A nanobody against a bacterial KaiB domain-containing protein

The starting design is a nanobody whose three binding loops, CDR1 to CDR3, lie along a strand of a bacterial KaiB domain-containing protein. Every complex described here is modelled and every binding outcome predicted, with nothing measured.

Target: MTQQALFKFRLYVAGDALNSVQARTNLTALCLIYLAERHEIEIVDVFLEPKRALSDGIFMTPTLVRLAPMPARSIVGNLSQTQPLLQALGLEVPAL

Starting binder: QLQLVESGGGLVQAGGSMRLSCAASGTLFYNYMGWHRQAPGKQRELVARIGVRSTYYDDSVKGRFTISRDNTKNTVYLQMNSLKVEDTAVYYCAASPYFTRRGDSAEYQYWGQGTQVTVSS

In silico complex, binder last:
Amino acid sequence: MTQQALFKFRLYVAGDALNSVQARTNLTALCLIYLAERHEIEIVDVFLEPKRALSDGIFMTPTLVRLAPMPARSIVGNLSQTQPLLQALGLEVPAL
Amino acid sequence: QLQLVESGGGLVQAGGSMRLSCAASGTLFYNYMGWHRQAPGKQRELVARIGVRSTYYDDSVKGRFTISRDNTKNTVYLQMNSLKVEDTAVYYCAASPYFTRRGDSAEYQYWGQGTQVTVSS
């Protein structure tokens, strides 16, 4: 019995702005390490889809939204701090 | 680094079937893999995409094409049924760690060399 929760993420970015590039890289790396084969990542570029970002209530980029598992959670920034990010997403920090 | 190799293309009569394969080798198998096609004089377009627990099909192929994945072989397949002359194109396998609503080809980081599919009337 190996049922695993699927994490669904949406990352709102501003084109190739530095913090947006960093957020994409950091989220991808985190998911490959901690959520291998258990994640989906959608990128929303606010320059390409500005109405979508506004209707979703996004006023700062980069912003990560965890859409699943519920409840939804949002994290603003370039996602460079791995341990706080894991905690904010509800992922277990290794006990050492 | 990910390497993608397509196979299974060729010549087929309209109404026929064909199965394309995309074998992935390298360090990691990316979560989003898809098939794109480019007909002569046209831009490359997304045909089908498979994620971890989701699939997408372009309206022009929905109901006729099926994308599937065998993670034990790191291989993605495109089963193409009821083929039409307008399906004639070079078919490319592509991979990405993420997706966008548009599915634009520019957002895929890794590409195969392509395999020709020709549908004759």

Numbering is sequential along each chain, not by an antibody scheme. In CDR3, binder Phe99 makes backbone-to-backbone hydrogen bonds with target Ile41 and Ile43, while binder Tyr98 rests against both. In CDR1, binder Asn31 and Tyr32 meet the target strand from His39 to Ile41, and CDR2 reaches target Gln4, Leu6, Glu37 and Glu40. Each round is compared with the baseline, the best design so far, and only improvements carry forward.

Would you keep the R101Q variant or drop it? Drop it; predicted binding suffers. Binder Arg101 in CDR3 lies against target Arg52, so removing its positive charge might seem helpful. Yet the glutamine variant cannot be placed reliably on the target, and the contacts do not explain why.

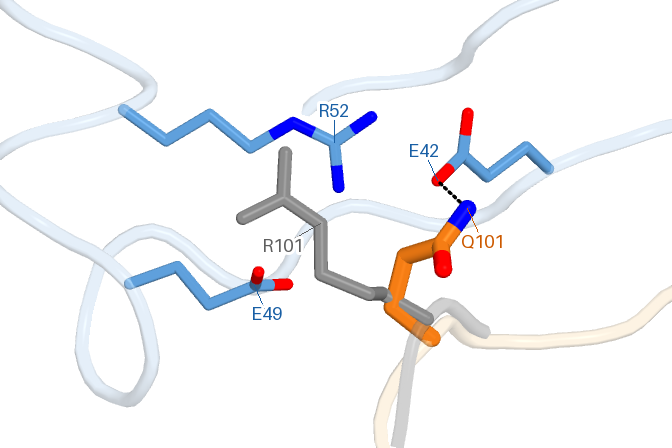
R101Q near target Glu42, Glu49 and Arg52, with the old side chain gray, the new one orange and target residues blue. The close-ups each come from a single predicted structure, whose polar contacts are dashed; the text counts only contacts that most of the models share.

What would you expect N31H+V52Y to do to binding strength, if anything? Probably nothing, so the baseline stays. In CDR1, binder His31 only grazes target His39, where asparagine made hydrogen bonds. In CDR2, binder Tyr52 keeps valine's contact with target Glu37 but loses Leu6. Either those contacts matter little or the changes offset each other.

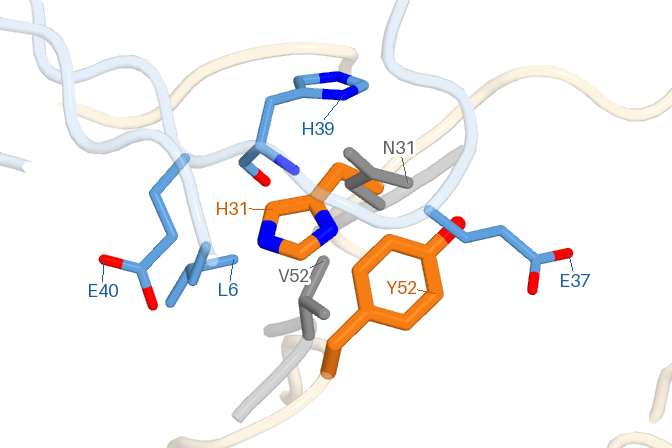
N31H+V52Y with target Leu6, Glu37, His39 and Glu40.

How would binding shift if the binder took on Y98V+F99W? It would likely weaken. Binder Tyr98 and Phe99 cover the target strand from Ile41 to Ile43, and the variant has no dependable pose. Valine may cover too little or tryptophan may crowd the backbone pairing, but this round cannot separate them.

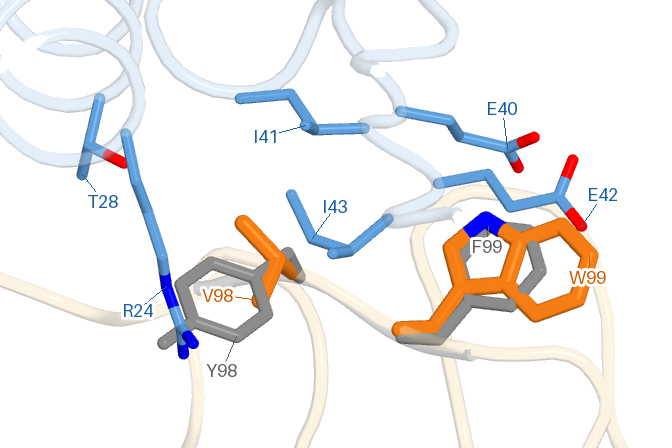
Y98V+F99W with target Arg24, Ile41, Glu42 and Ile43.

Would you keep Y32R+P97T or drop it? Drop it; binding is predicted to suffer. Binder Tyr32 leans on target Glu40 and hydrogen-bonds to the Ile41 backbone, while binder Pro97 touches target helix residue Thr28. The variant's placement is uncertain, perhaps because more flexible, polar residues replace both rings.

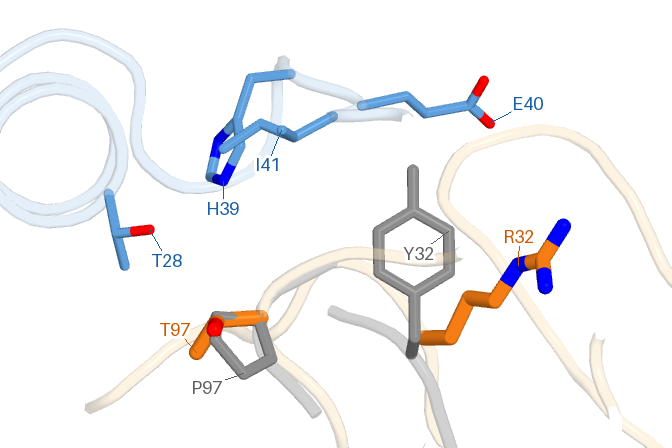
Y32R+P97T with target Thr28, Glu40 and Ile41.

What would you expect Y32K+R101Y to do to binding? Probably weaken it greatly. The binder gives up the ring beside target Glu40 and the arginine beside target Arg52, and no trustworthy pose emerges. Lysine might seem to suit Glu40, but neither variant with a positive charge at binder position 32 helps, though both carry a second change.

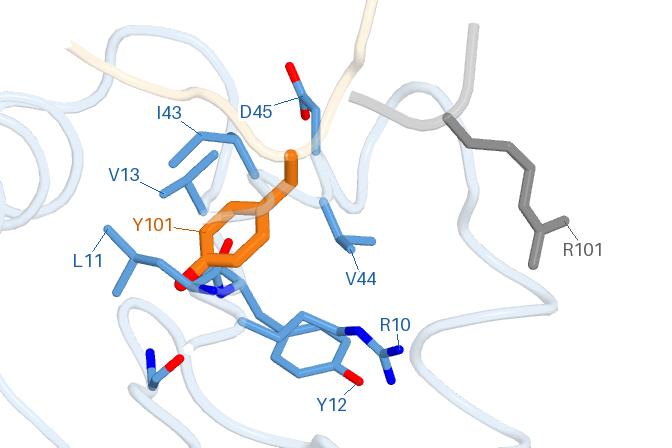
R101Y, with the variant laid onto the earlier design's pose, near target Tyr12, Val13, Ile43 and Asp45.

How would binding shift with V52K? It would likely weaken. Binder Val52 sits against target Leu6 and Glu37. Lysine could in principle pair with the glutamate, but the modelled complex is too uncertain to show this. A charge may be unwelcome beside the nonpolar leucine, which would fit the earlier tolerance of uncharged tyrosine.

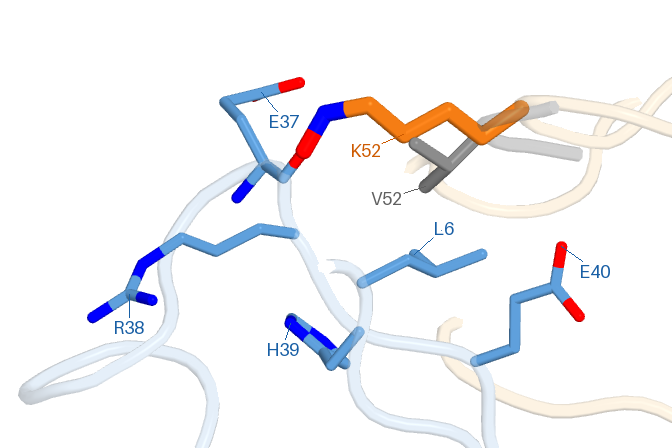
V52K with target Leu6, Glu37 and Glu40.

Would you keep T100Y or drop it? Either way; predicted binding hardly shifts, and the baseline retains threonine. Both residues touch target Ile43 from CDR3, and the larger ring finds no additional partner.

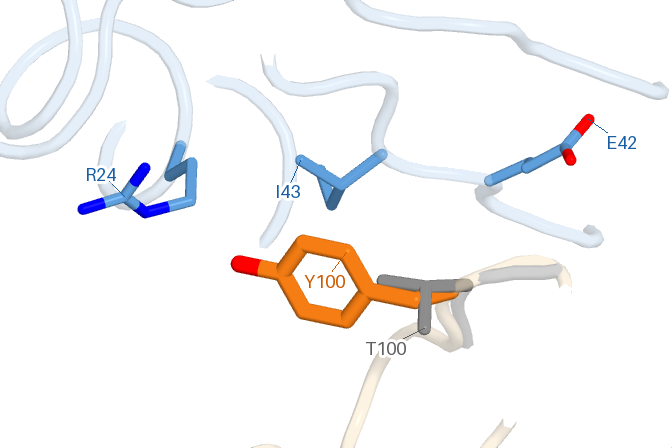
T100Y with target Arg24, Glu42 and Ile43.

What would you expect R53F+F99V to do to binding? Probably weaken it sharply. Binder Arg53 in CDR2 hydrogen-bonds to the backbone of target Gln4 and touches Leu6, while binder Phe99 lies over target Ile41 and Glu42. The variant has no clear placement. Losing arginine's hydrogen-bonding tip, the ring at position 99 or both could be responsible.

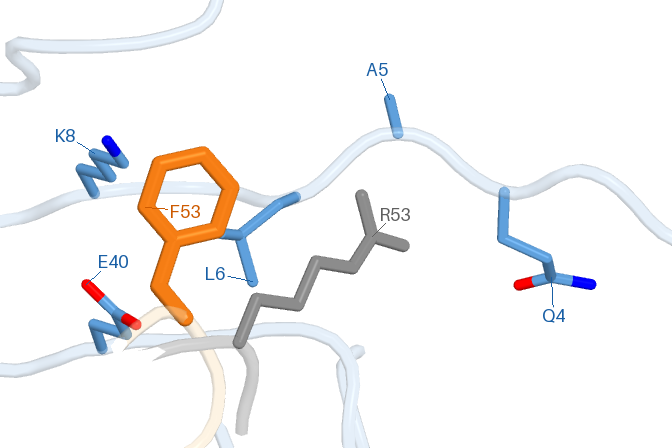
R53F, with the variant laid onto the earlier design's pose, near target Gln4, Leu6 and Glu40.

How would binding shift if the binder took on Y98L? It would likely weaken a great deal. Binder Tyr98 spans target Arg24, Ile41 and Ile43, and with leucine no reliable pose remains. Being hydrophobic appears insufficient here: a tyrosine can cover the isoleucines while also offering the arginine a flat face and a polar tip.

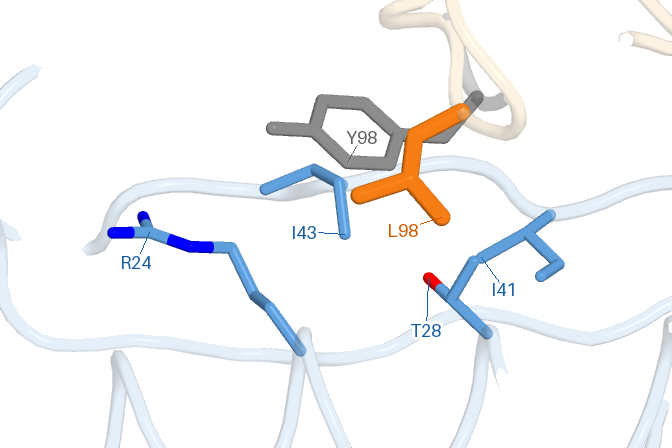
Y98L with target Arg24, Thr28, Ile41 and Ile43.

Would you keep E107Y or drop it? Keep it; predicted binding improves greatly, making this the baseline. Binder Glu107 in CDR3 has no lasting target contact, whereas tyrosine settles against target Val13, Arg24, Ile43 and Asp45 and hydrogen-bonds to Asp45. Binder Asp104 also gains contact with target Leu48, while binder Val52 loses target Leu6. The ring probably fills a partly nonpolar patch whose aspartate would repel a glutamate.

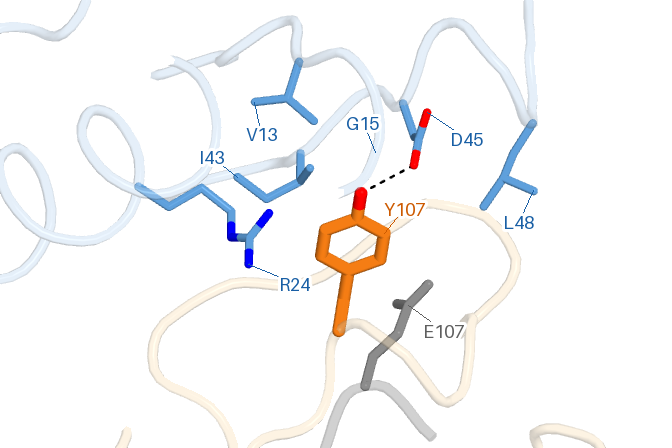
E107Y with target Val13, Arg24, Ile43 and Asp45.

What would you expect Y30M+Y32F to do to binding? Probably strengthen it, so both CDR1 changes join the baseline. Binder position 30 has no stable target contact before or after, and Phe32 rests on target Glu40 as tyrosine does. Elsewhere, binder Val52 regains target Leu6 and adds packing and a backbone hydrogen bond with Glu40, while binder Tyr107 loses target Val13. The benefit may come from the loops resettling, and neither change can be credited alone.

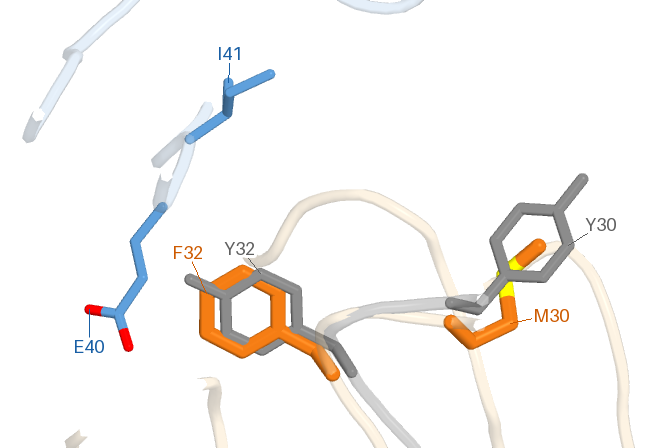
Y30M+Y32F with target Glu40 and Ile41.

How would binding shift with F29E+S54D? It would likely weaken. In CDR1, binder Phe29 lies against target Glu37, and glutamate puts a like charge there. In CDR2, binder Asp54 trades serine's hydrogen bond to target Glu40 for another close pairing of negative charges. It gains a salt bridge to target Lys8, but repulsion seems to outweigh that.

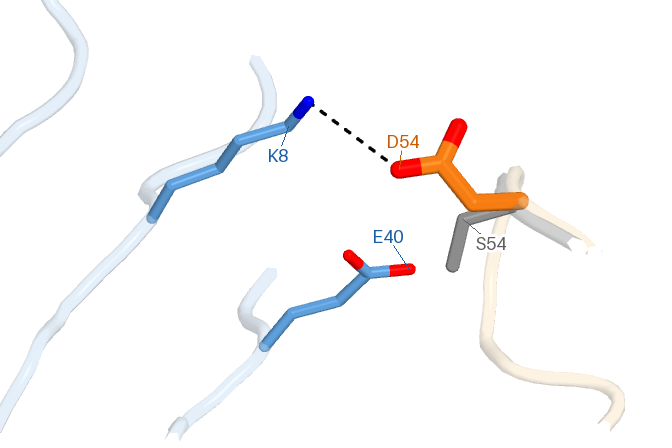
S54D with target Lys8 and Glu40.

Would you keep G51N or drop it? Drop it; predicted binding suffers badly. Binder Gly51 in CDR2 only brushes target Glu40, and the asparagine variant cannot be positioned with confidence. There may be no room for a side chain, or the loop may need glycine's backbone freedom.

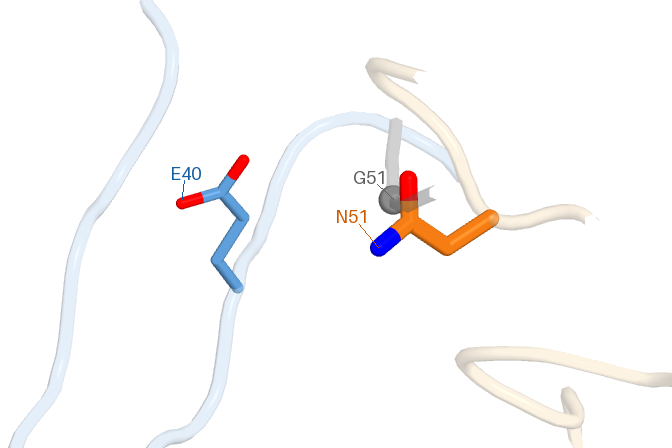
G51N with target Glu40.

What would you expect F29Y+Y107E to do to binding? Probably weaken it greatly. Binder Tyr29 preserves phenylalanine's contact with target Glu37. Binder Glu107, however, loses tyrosine's hold on target Arg24, Ile43 and Asp45, and binder Asp104 leaves target Leu48. Since this undoes a change already tried alone, position 107 is the likely cause.

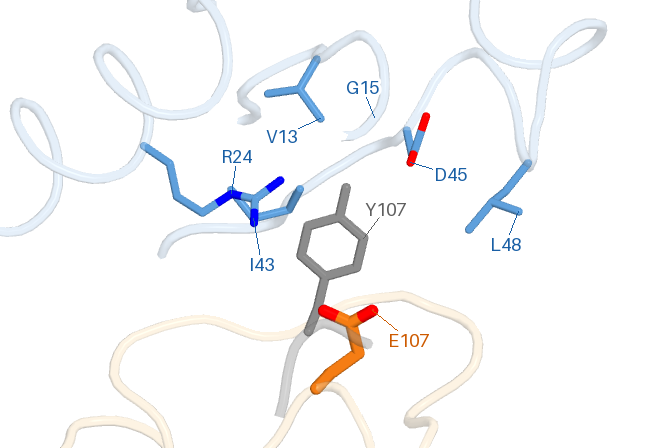
Y107E with target Arg24, Ile43, Asp45 and Leu48.

How would binding shift if the binder took on N31P+P97W? It would probably strengthen, and both changes enter the baseline. Binder Trp97 keeps proline's contact with target Thr28 and reaches Leu32, a helical turn along. Binder Pro31 gives up asparagine's hydrogen bonds and merely skims target His39. Burying more of the helix is a plausible gain, though proline may also help by stiffening CDR1.

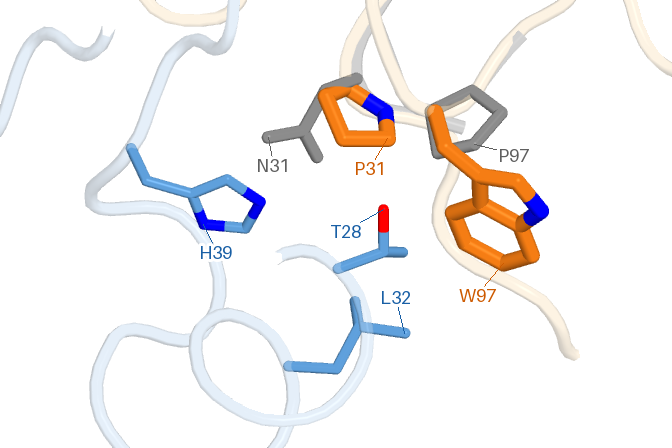
N31P+P97W with target Thr28, Leu32 and His39.

Would you keep F99L+Y107F or drop it? Drop it; computed binding suffers severely. Binder Phe99 covers target Ile41 and Glu42, while binder Tyr107 now touches target Arg24, Ile43, Asp45 and Leu48. The changes remove the former's ring and the latter's hydroxyl, its likely link to Asp45. No convincing pose results, and either loss could be to blame.

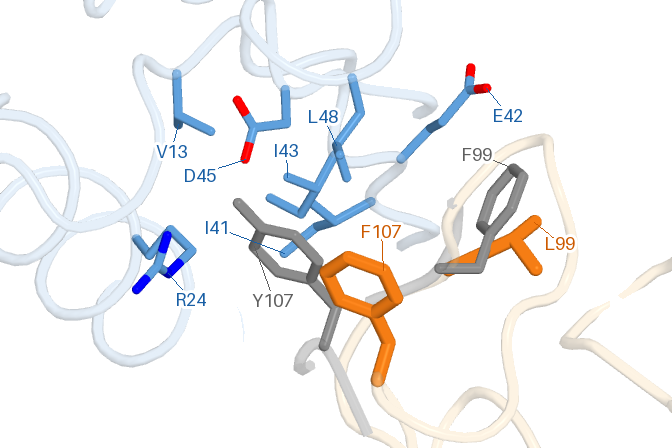
F99L+Y107F with target Arg24, Ile41, Glu42, Ile43 and Asp45.

The best design carries Y30M+N31P+Y32F+P97W+E107Y. It is predicted to bind far better than the start, with a confidently modelled interface.

Final binder: QLQLVESGGGLVQAGGSMRLSCAASGTLFMPFMGWHRQAPGKQRELVARIGVRSTYYDDSVKGRFTISRDNTKNTVYLQMNSLKVEDTAVYYCAASWYFTRRGDSAYYQYWGQGTQVTVSS

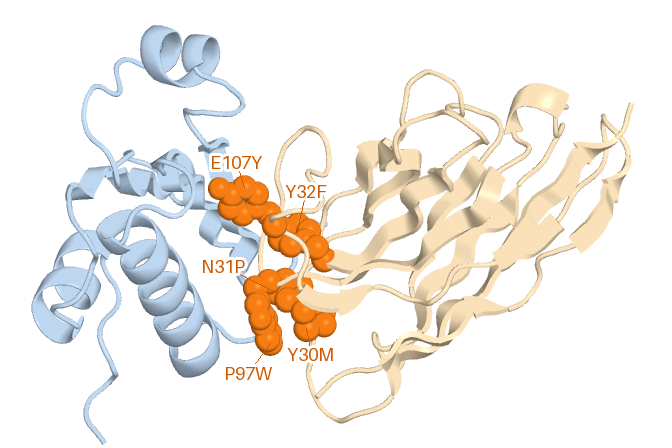
The whole final complex, with the target pale blue, the binder pale orange and side chains that differ from the start as orange spheres.

The predictions favor a binder whose CDR3 pairs with the target backbone at Ile41 and Ile43 and surrounds that strand with aromatic side chains. The clearest evidence supports binder Tyr98, over the target's isoleucines and Arg24, and binder Tyr107, which hydrogen-bonds to target Asp45. Binder Phe99 on the strand and Trp97 against target Thr28 and Leu32 also look favorable, though only paired changes test them. Binder Arg101, which ends in a salt bridge with target Glu49, is preferred to glutamine.

Around target Glu37 and Glu40, the predictions favor uncharged binder residues: rings at 29 and 32, glycine at 51, valine at 52 and a hydrogen-bonding serine at 54, with neighboring Arg53 reaching the backbone of target Gln4. They disfavor acids facing these glutamates or target Asp45, lysine at binder position 52, added bulk at 51, and smaller aliphatic residues in place of the central CDR3 rings.